# Reviewing a minibinder against a coenzyme A pyrophosphatase

A single tryptophan stands out among the residues of this site on coenzyme A pyrophosphatase from an Acidobacteriota bacterium. It sits in a loop, on a surface that also offers exposed strands and several arginines. Nothing here is measured: every structure and outcome comes from computational prediction.

Target sequence, possibly one domain of the protein: MRHYALQHAGFLPDPSPGRVRCLDGRPAGEARESAPLNFDYLVKRLRAHRRRRLAIGGFSEAAVLVPVIERDNHVCLGYTLRPDDMPTHPGQISFPGGRHDPGDNDLTATALREINEELGVAVQDIEVIGKIDDVPTPVGFVITPVVGWLRNPAVVTVDEREVAEYFEVDIKELSNPDNFKHRGQRQIAGVSYPVPEFHVAGKLIWGATARITRSFLEITDLV

Starting 65-residue binder: VTLEDLLDIVNSSTDDNAYTEKDGYKIYLFTATDDDGKPSLSLLVTDDDSDDDDDPPVIFEVKKV

Structure prediction before any mutation:
Amino acid sequence: MRHYALQHAGFLPDPSPGRVRCLDGRPAGEARESAPLNFDYLVKRLRAHRRRRLAIGGFSEAAVLVPVIERDNHVCLGYTLRPDDMPTHPGQISFPGGRHDPGDNDLTATALREINEELGVAVQDIEVIGKIDDVPTPVGFVITPVVGWLRNPAVVTVDEREVAEYFEVDIKELSNPDNFKHRGQRQIAGVSYPVPEFHVAGKLIWGATARITRSFLEITDLV
Amino acid sequence: VTLEDLLDIVNSSTDDNAYTEKDGYKIYLFTATDDDGKPSLSLLVTDDDSDDDDDPPVIFEVKKV
Repeated sequence: MRHYALQHAGFLPDPSPGRVRCLDGRPAGEARESAPLNFDYLVKRLRAHRRRRLAIGGFSEAAVLVPVIERDNHVCLGYTLRPDDMPTHPGQISFPGGRHDPGDNDLTATALREINEELGVAVQDIEVIGKIDDVPTPVGFVITPVVGWLRNPAVVTVDEREVAEYFEVDIKELSNPDNFKHRGQRQIAGVSYPVPEFHVAGKLIWGATARITRSFLEITDLV
Repeated sequence: VTLEDLLDIVNSSTDDNAYTEKDGYKIYLFTATDDDGKPSLSLLVTDDDSDDDDDPPVIFEVKKV
């Protein structure tokens, strides 16, 4: 009989104490501009990354488009606020996306179709950079995040039936540790671990969207 | 559910179950694959009635010892 040990996957924040990451060898706490953040840098980082794919029996496939936009020398991520007919999730924030349809050739096609439907962004205005790690949801979806660079001047026209608000967050703000919080503790399997959140631009980003945002920042060495 | 409970599931698991239920959790045994096609055996743990649970499920990677 083989013996096995369990190890947390990279989907959870690692509660490792005391490690401070210095991207350019600068001391911790230096509030300086980091490495240039541009299309070529992101392509290089995502090409080097070995993404994790999940195939979980009984789970459905979904994709999101992680929109990367340059605005006046700021590189931002785009987010949607979903209209909520139920008051239990006011301010729920997500990336544009949805379930895989039979007409989609792959999950990249799913992500591109969904951002077109929700935000009116044409496929030809999106440069797909790559995919990052799959994220499971508690409701039985596996989300594949597809990172896409939206060409400036990208036109966004929300479908008000699907999107209550579209907004962009500067990646430097997402990378600021003061904007990244852990919302208390969750206990599973005798382990206590924090639940990640972003508090930025008067928004609360949590759940799978926070996981995907954090994964993007880690993969691109921006945290 | 404890890490020891999860290890017992791994050591006693068969291919016949999509998931096992324990202590109000659903526990899925599956294979994750990286871009090189290298598989890793994994457990996904989610609440039994998690349709209103906002927190993501927890994944454990199973390592041979």

The binder pairs its second and fourth strands with target strands, while its first helix and an acidic loop cover neighbouring patches. All mutations are in the binder. Each variant is built on and compared with the incumbent, the best design so far, and its mutations carry forward only if it takes that place.

## 1. L43Q and I59R

Leu43, in strand 3, rests on target Leu6. Ile59, in strand 4, pairs its backbone with target Ala9 and packs against Ala9 and Pro136. With these mutations, the predicted interaction is severely undermined. No reliable pose emerges, plausibly because polar side chains now face two nonpolar patches.

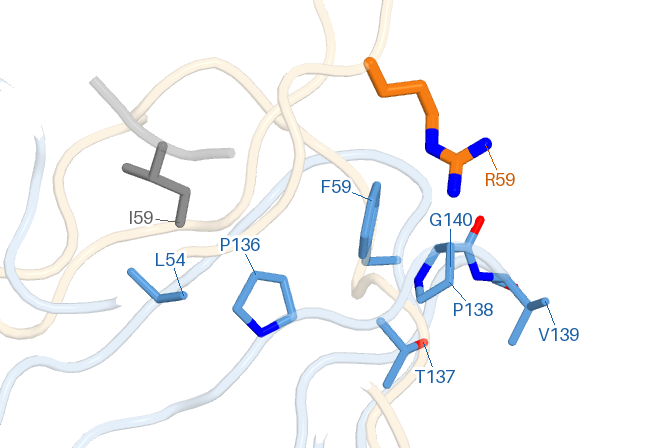
I59R, overlaid on the incumbent's pose near target Phe59 and Pro136, with the old side chain gray, the new one orange and target residues blue. Throughout, dashed lines are the polar contacts of just the one model drawn; the text goes by what most predictions agree on, which may be fewer bonds.

## 2. F30M and T33V

In strand 2, Phe30 covers target Leu54 and Ile56, and Thr33 pairs its backbone with target Arg53. In this variant, the modelled interaction is weakened, and the binder's placement is uncertain. Valine can still make backbone hydrogen bonds, so suspicion leans toward the loss of the flat ring.

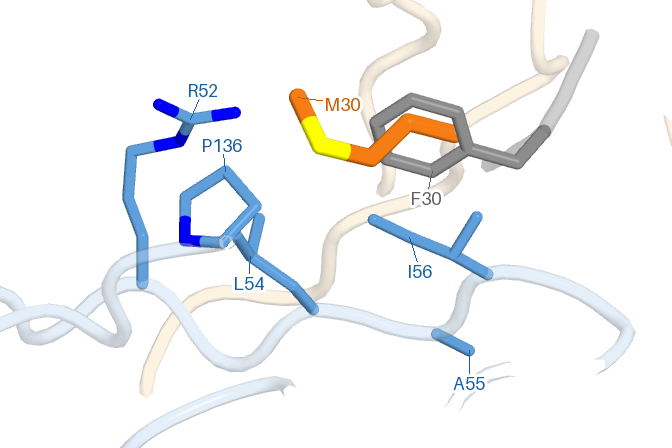
F30M near target Leu54 and Ile56.

## 3. F30W and L43M

Phe30 lies on target Leu54 and Ile56, and Leu43 on target Leu6. Judged against the incumbent, the pair confers much poorer predicted binding, without a dependable pose. Both replacements are hydrophobic, which suggests that shape also matters in at least one position.

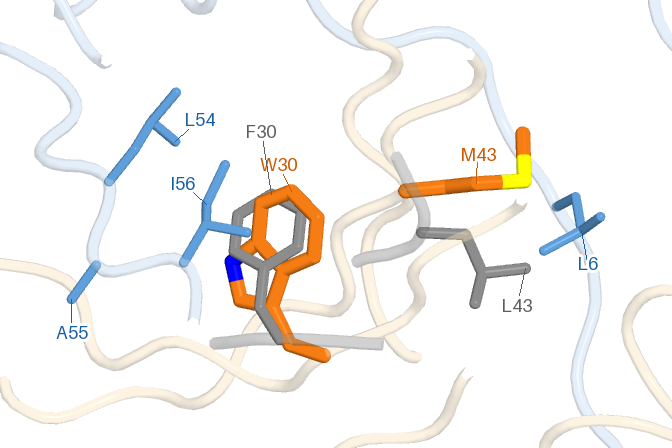
F30W and L43M, overlaid on the incumbent's pose near target Leu6, Leu54 and Ile56.

## 4. L3G and L6E

Both leucines of helix 1 touch target Ala189, and binder Leu6 also meets target Leu6. Predicted binding after these mutations is reduced, tentatively, since the complex is poorly defined. Glycine removes a side chain and may loosen the helix, while glutamate brings charge to a nonpolar contact.

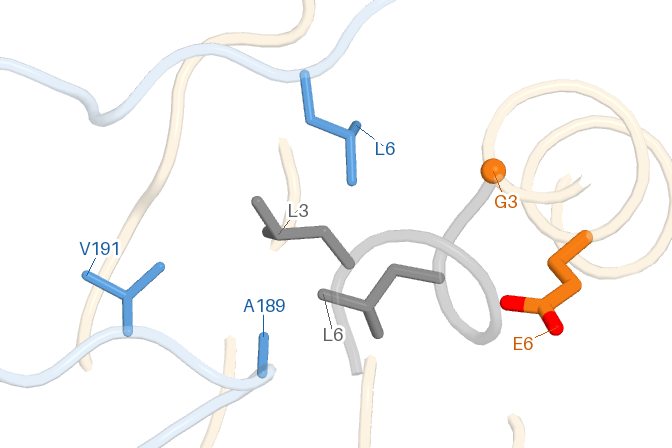
L3G and L6E, overlaid on the incumbent's pose near target Leu6 and Ala189.

## 5. D53T and F60R

Loop residue Asp53 only grazes target Pro138, whereas Phe60 in strand 4 packs against target Leu6, Ile188 and Ala189. This pair is worth a look because it sharply impairs predicted binding. No trustworthy pose results. F60R is the likelier cause, as it puts a charge into a hydrophobic cluster.

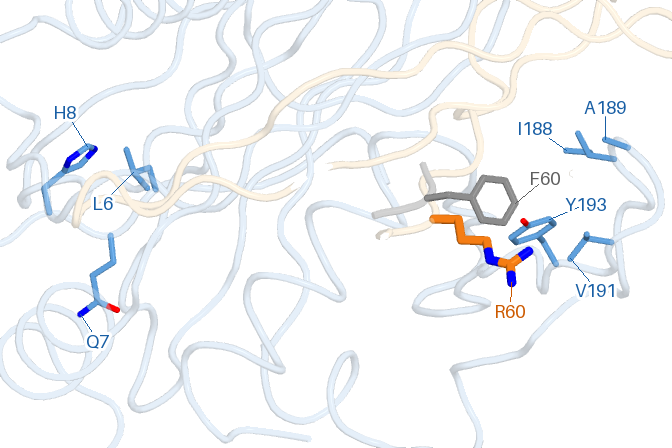
F60R among target Leu6, Ile188, Ala189 and Tyr193.

## 6. S50A and K63T

Loop residue Ser50 touches target Pro138. Lys63, in strand 4, pairs with target Ala5 and leans on Gln7. With these mutations, the predicted interaction is essentially undisturbed, and the incumbent stays.

Ala50 keeps the proline contact. Thr63 keeps the pairing and trades the Gln7 contact for another hydrogen bond to the Ala5 backbone. Neither the serine hydroxyl nor the lysine charge appears essential.

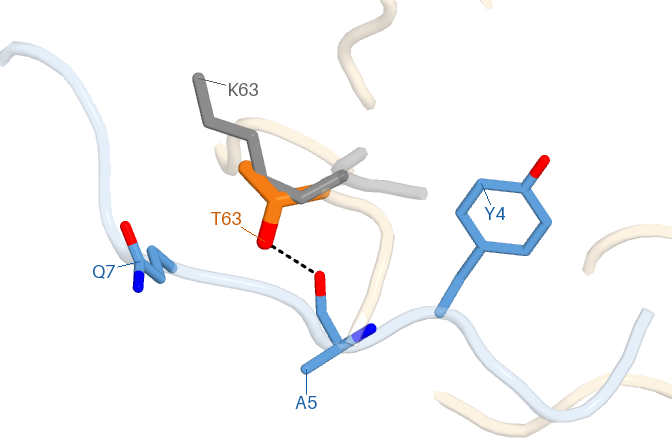
K63T beside target Ala5 and Gln7.

## 7. L6N and Y25R

Binder Leu6 contacts target Leu6 and Ala189. Tyr25, in strand 2, hydrogen-bonds to the backbone of target Gln187 and rests on Ile188. In this variant, the modelled interaction is greatly weakened, with no convincing placement. Both replacements can hydrogen-bond, but they probably cover these nonpolar surfaces poorly.

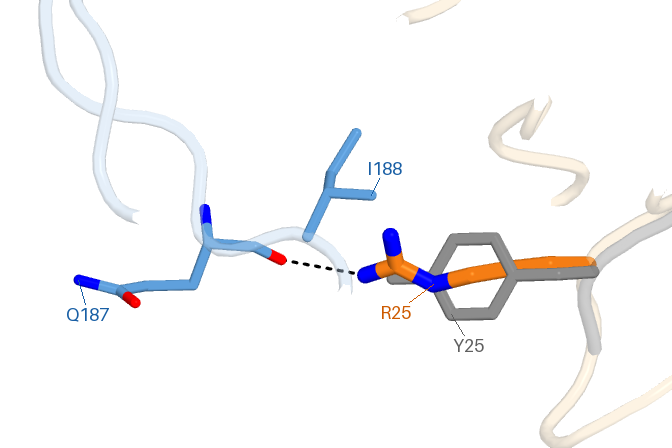
Y25R beside target Gln187 and Ile188.

## 8. L6V and N11W

In helix 1, Leu6 packs on target Leu6 and Ala189, while Asn11 brushes target Arg2, His3 and Tyr4. Against the incumbent, these mutations confer diminished predicted binding and leave the pose unresolved. Valine may be too short and less suited to a helix, or tryptophan may crowd the target's N-terminus.

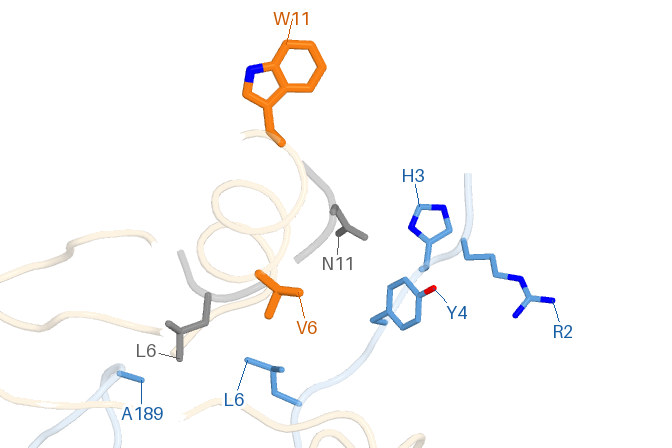
L6V and N11W, overlaid on the incumbent's pose near target Arg2, Tyr4, Leu6 and Ala189.

## 9. F30L and I59L

Phe30 covers target Leu54 and Ile56, and Ile59 sits against target Ala9 and Pro136. Predicted binding after these mutations is much reduced, though the geometry is uncertain. Leucine offers less surface than phenylalanine and lacks isoleucine's strand-favouring β-branch, and either difference could matter.

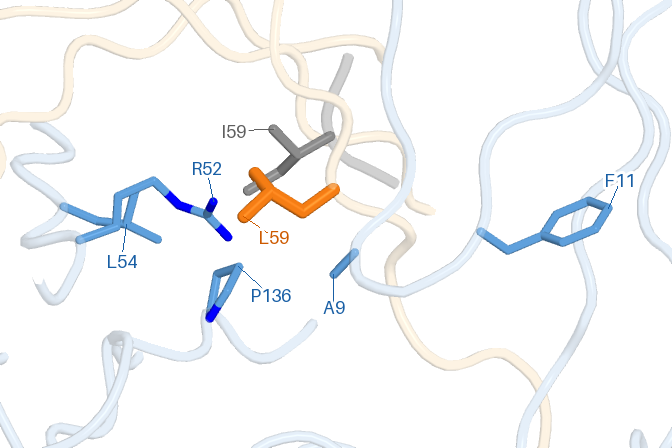
I59L near target Ala9, Phe11 and Pro136.

## 10. D47V and K63F

Asp47, in strand 3, forms a salt bridge with target Arg186. Lys63 pairs with target Ala5 and touches Gln7. The combination deserves attention because it badly impairs predicted binding, giving no reliable pose. Valine cannot make the salt bridge, and a rigid ring may fit poorly where lysine or threonine is tolerated.

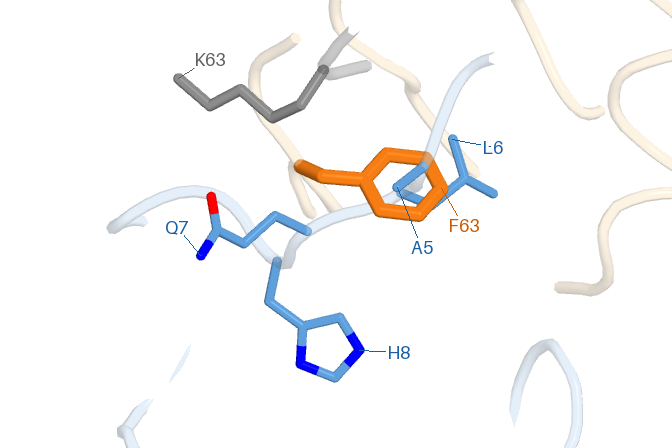
K63F, overlaid on the incumbent's pose near target Ala5 and Gln7.

## 11. N11G and P57L

Asn11 skims target Arg2, His3 and Tyr4. Pro57, in the loop before strand 4, lies on target Pro136, Thr137 and Pro138. With these mutations, the predicted interaction is strongly reinforced, and the variant becomes the incumbent.

Leu57 keeps all three contacts and reaches target Arg211, while Gly11 only brushes Tyr4. Elsewhere, binder Thr31 gains backbone pairing with target Ala55 and binder Asp53 hydrogen-bonds to target Thr137, although binder Asp35 loses its salt bridge to target Arg51. Leucine's reach and freer backbone may help the loop settle, but glycine's share cannot be separated out.

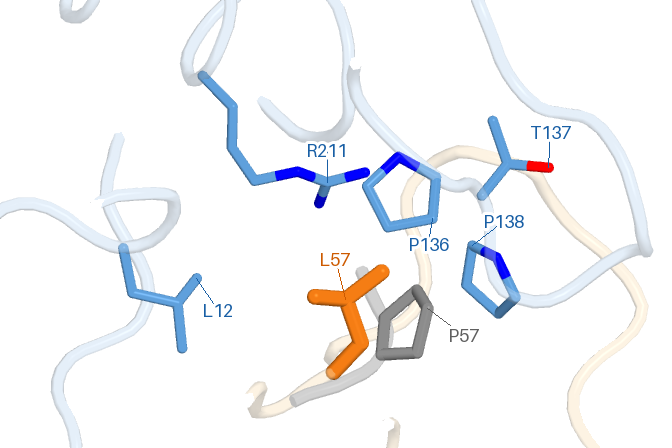
P57L near target Pro136, Thr137, Pro138 and Arg211.

## 12. L3E and L57V

Leu3 now touches target Leu6, and Leu57 spans target Pro136, Thr137, Pro138 and Arg211. In this variant, the modelled interaction is weakened. Glu3 still reaches target Leu6, but Val57 retains only Pro138. Valine seems too short for this patch, though the new charge may also cost something.

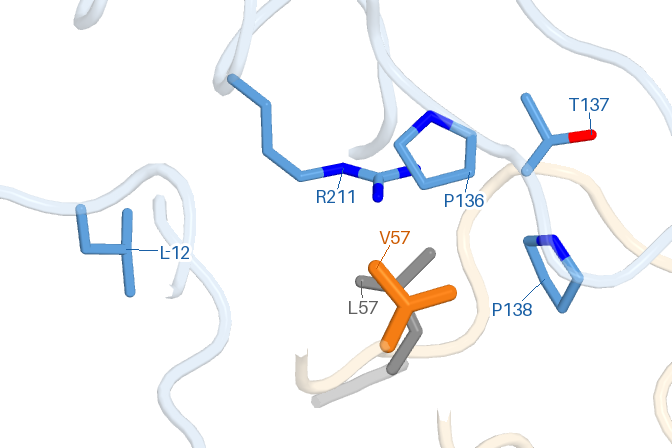
L57V near target Pro136, Pro138 and Arg211.

## 13. L57V and E61R

Leu57 covers the patch around target Pro136, and Glu61 in strand 4 pairs its backbone with target Gln7. Relative to the incumbent, these mutations confer far poorer predicted binding.

Val57 again holds only Pro138. Arg61 keeps the pairing and touches target Ala9, but brings its charge close to target Arg52. Binder Asp35 also loses its hold on target Arg51. Charge repulsion plausibly compounds the lost packing.

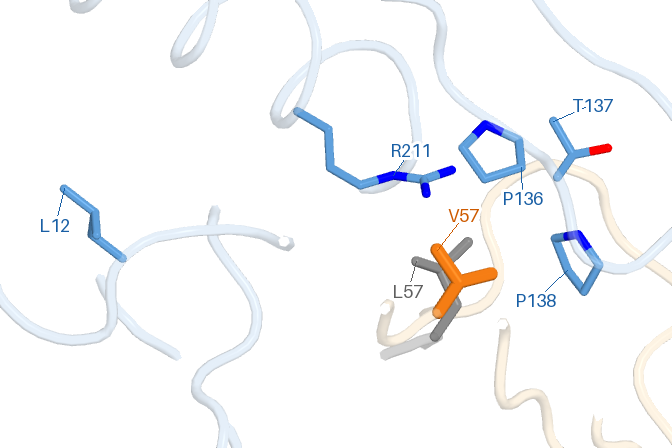
L57V beside target Pro136, Thr137 and Pro138.

## 14. N17G and T31V

Loop residue Asn17 grazes target Gly57, and Thr31 in strand 2 pairs with target Ala55. Predicted binding after these mutations is greatly reduced.

Gly17 remains peripheral, Val31 loses the pairing, and helix 1 sheds contacts with target Tyr4 and Leu6. Valine normally suits a strand, and the contacts do not explain why the pairing fails.

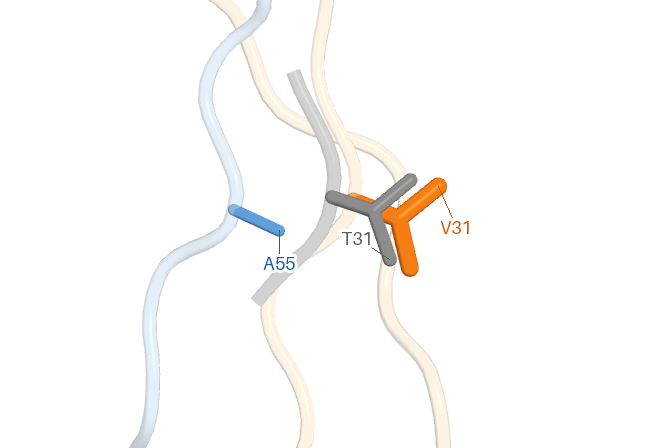
T31V beside target Ala55.

## 15. P56S and F60H

Loop residue Pro56 rests on target Arg186 and Val195, and Phe60 contacts target Leu6, Gln7, Ile188 and Tyr193. This pair is instructive because it severely impairs predicted binding, leaving no dependable pose. Histidine may be too polar for the cluster despite its ring, and serine may slacken the loop.

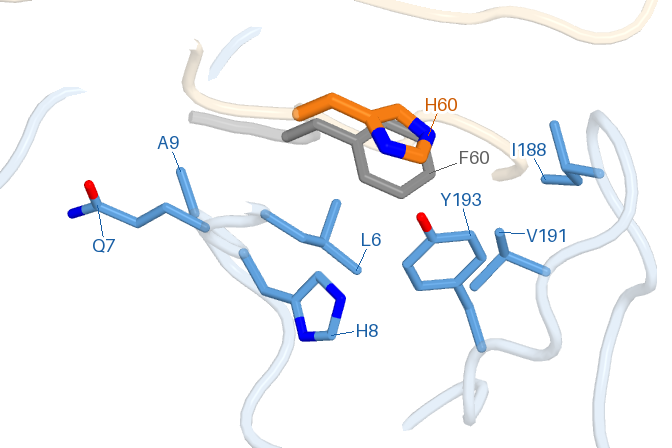
F60H among target Leu6, Gln7, Ile188 and Tyr193.

## 16. T2N and D53E

Thr2, near the binder's N-terminus, just reaches target Ala189. Asp53 touches target His89 and hydrogen-bonds to Thr137. With these mutations, the predicted interaction is about the same, so neither is kept.

Asn2 stays marginal. Glu53 keeps His89 and moves its hydrogen bond to target Gln92, apparently an even exchange on a polar surface.

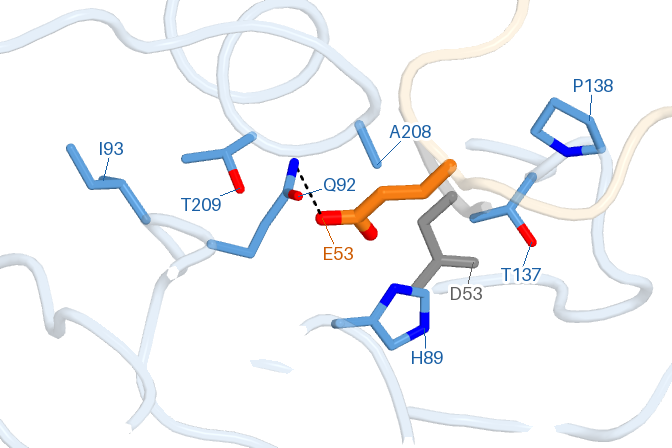
D53E near target His89, Gln92 and Thr137.

## 17. D54N and K63V

Loop residue Asp54 hydrogen-bonds to target Gln92 and Trp206, the site's tryptophan, and touches Gly207. Lys63 pairs with target Ala5 and leans on Gln7. In this variant, the modelled interaction is strengthened, and it becomes the incumbent.

Asn54 stays against Trp206 and Gly207 but now hydrogen-bonds to the backbone of target Ala208. Val63 keeps its pairing and packs on Ala5. Binder Leu7 and Gly11 gain hydrogen bonds to target Arg2 and Tyr4 respectively, while Leu57 lets go of target Pro138. An amide that can donate hydrogen bonds and a compact, strand-favouring valine are both plausible contributors.

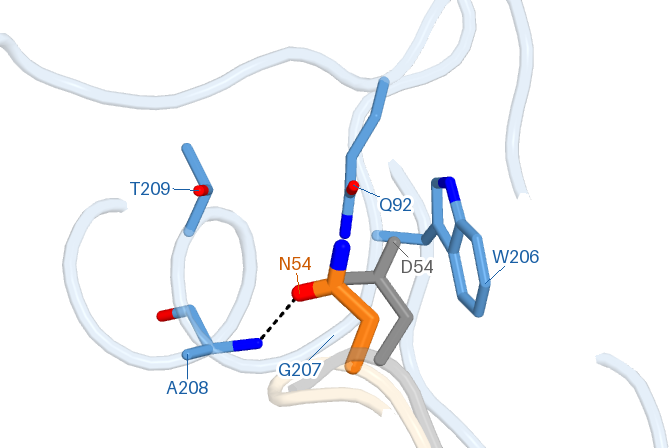
D54N near target Gln92, Trp206 and Ala208.

## 18. I59L and E61R

Both residues pair with the target's first strand. Ile59 also packs on target Ala9, Phe11 and Pro136, and Glu61 now forms a salt bridge with target Arg52. Judged against the incumbent, the mutations confer diminished predicted binding.

The backbone pairing survives, but Leu59 touches only Ala9, and Arg61 replaces the salt bridge with like charges in close proximity. The loss therefore probably comes from side-chain fit and charge.

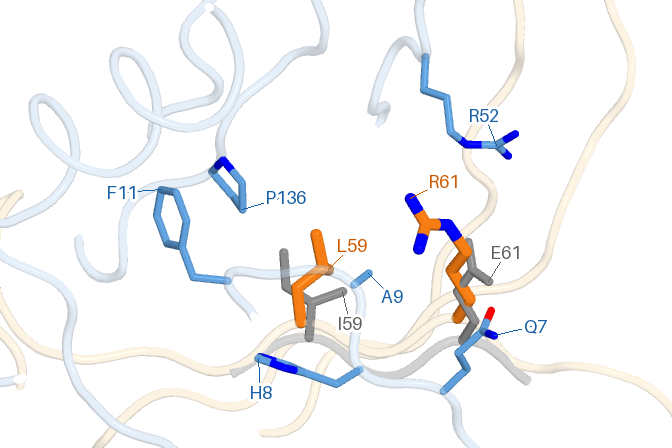
E61R and I59L near target Ala9, Phe11, Arg52 and Pro136.

## What this target wants

The best design is variant 17, carrying N11G, D54N, P57L and K63V. Its interface is confidently modelled, and its predicted binding is far better than that of the starting design.

Final sequence: VTLEDLLDIVGSSTDDNAYTEKDGYKIYLFTATDDDGKPSLSLLVTDDDSDDDNDPLVIFEVVKV

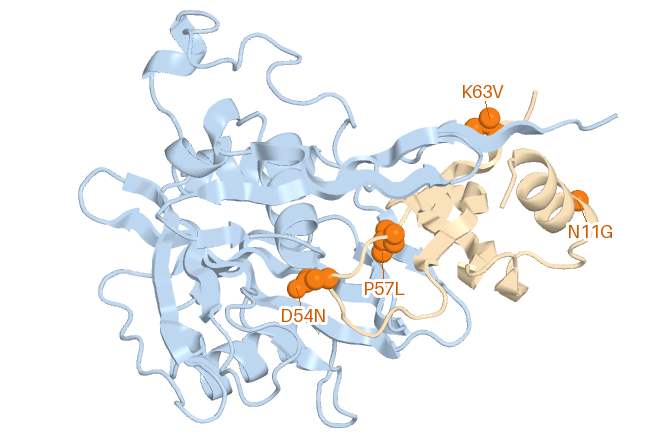
The final complex, with the target pale blue, the binder pale orange and side chains that differ from the start as orange spheres.

Because mutations come in pairs, preferences at single positions are inferences. The predictions favor backbone pairing along two edges: binder positions 59, 61, 63 and 65 against the target strand running from His3 to Ala9, and positions 31, 33 and 35 against target Ala55, Arg53 and Arg51.

Around these edges, they favor closely fitted hydrophobic side chains. Binder Phe30 covers target Leu54 and Ile56, and binder Phe60 and Tyr25 meet target Ile188. Binder leucines 6 and 43 lie on target Leu6, binder Ile59 and Leu57 reach target Pro136, and binder Val63 sits on target Ala5.

On the polar surfaces, they favor acids at binder positions 47 and 61, facing target Arg186 and Arg52, and asparagine at 54 beside target Trp206. Binder positions 2, 50 and 53 appear to tolerate modest changes.

The predictions argue against polar or charged residues in the hydrophobic patches, arginine facing target Arg52, shortening binder Leu57, and bulky rings at binder positions 11 or 63. Even conservative hydrophobic swaps at binder positions 6, 30, 43 and 59 appear only in variants predicted to bind less well.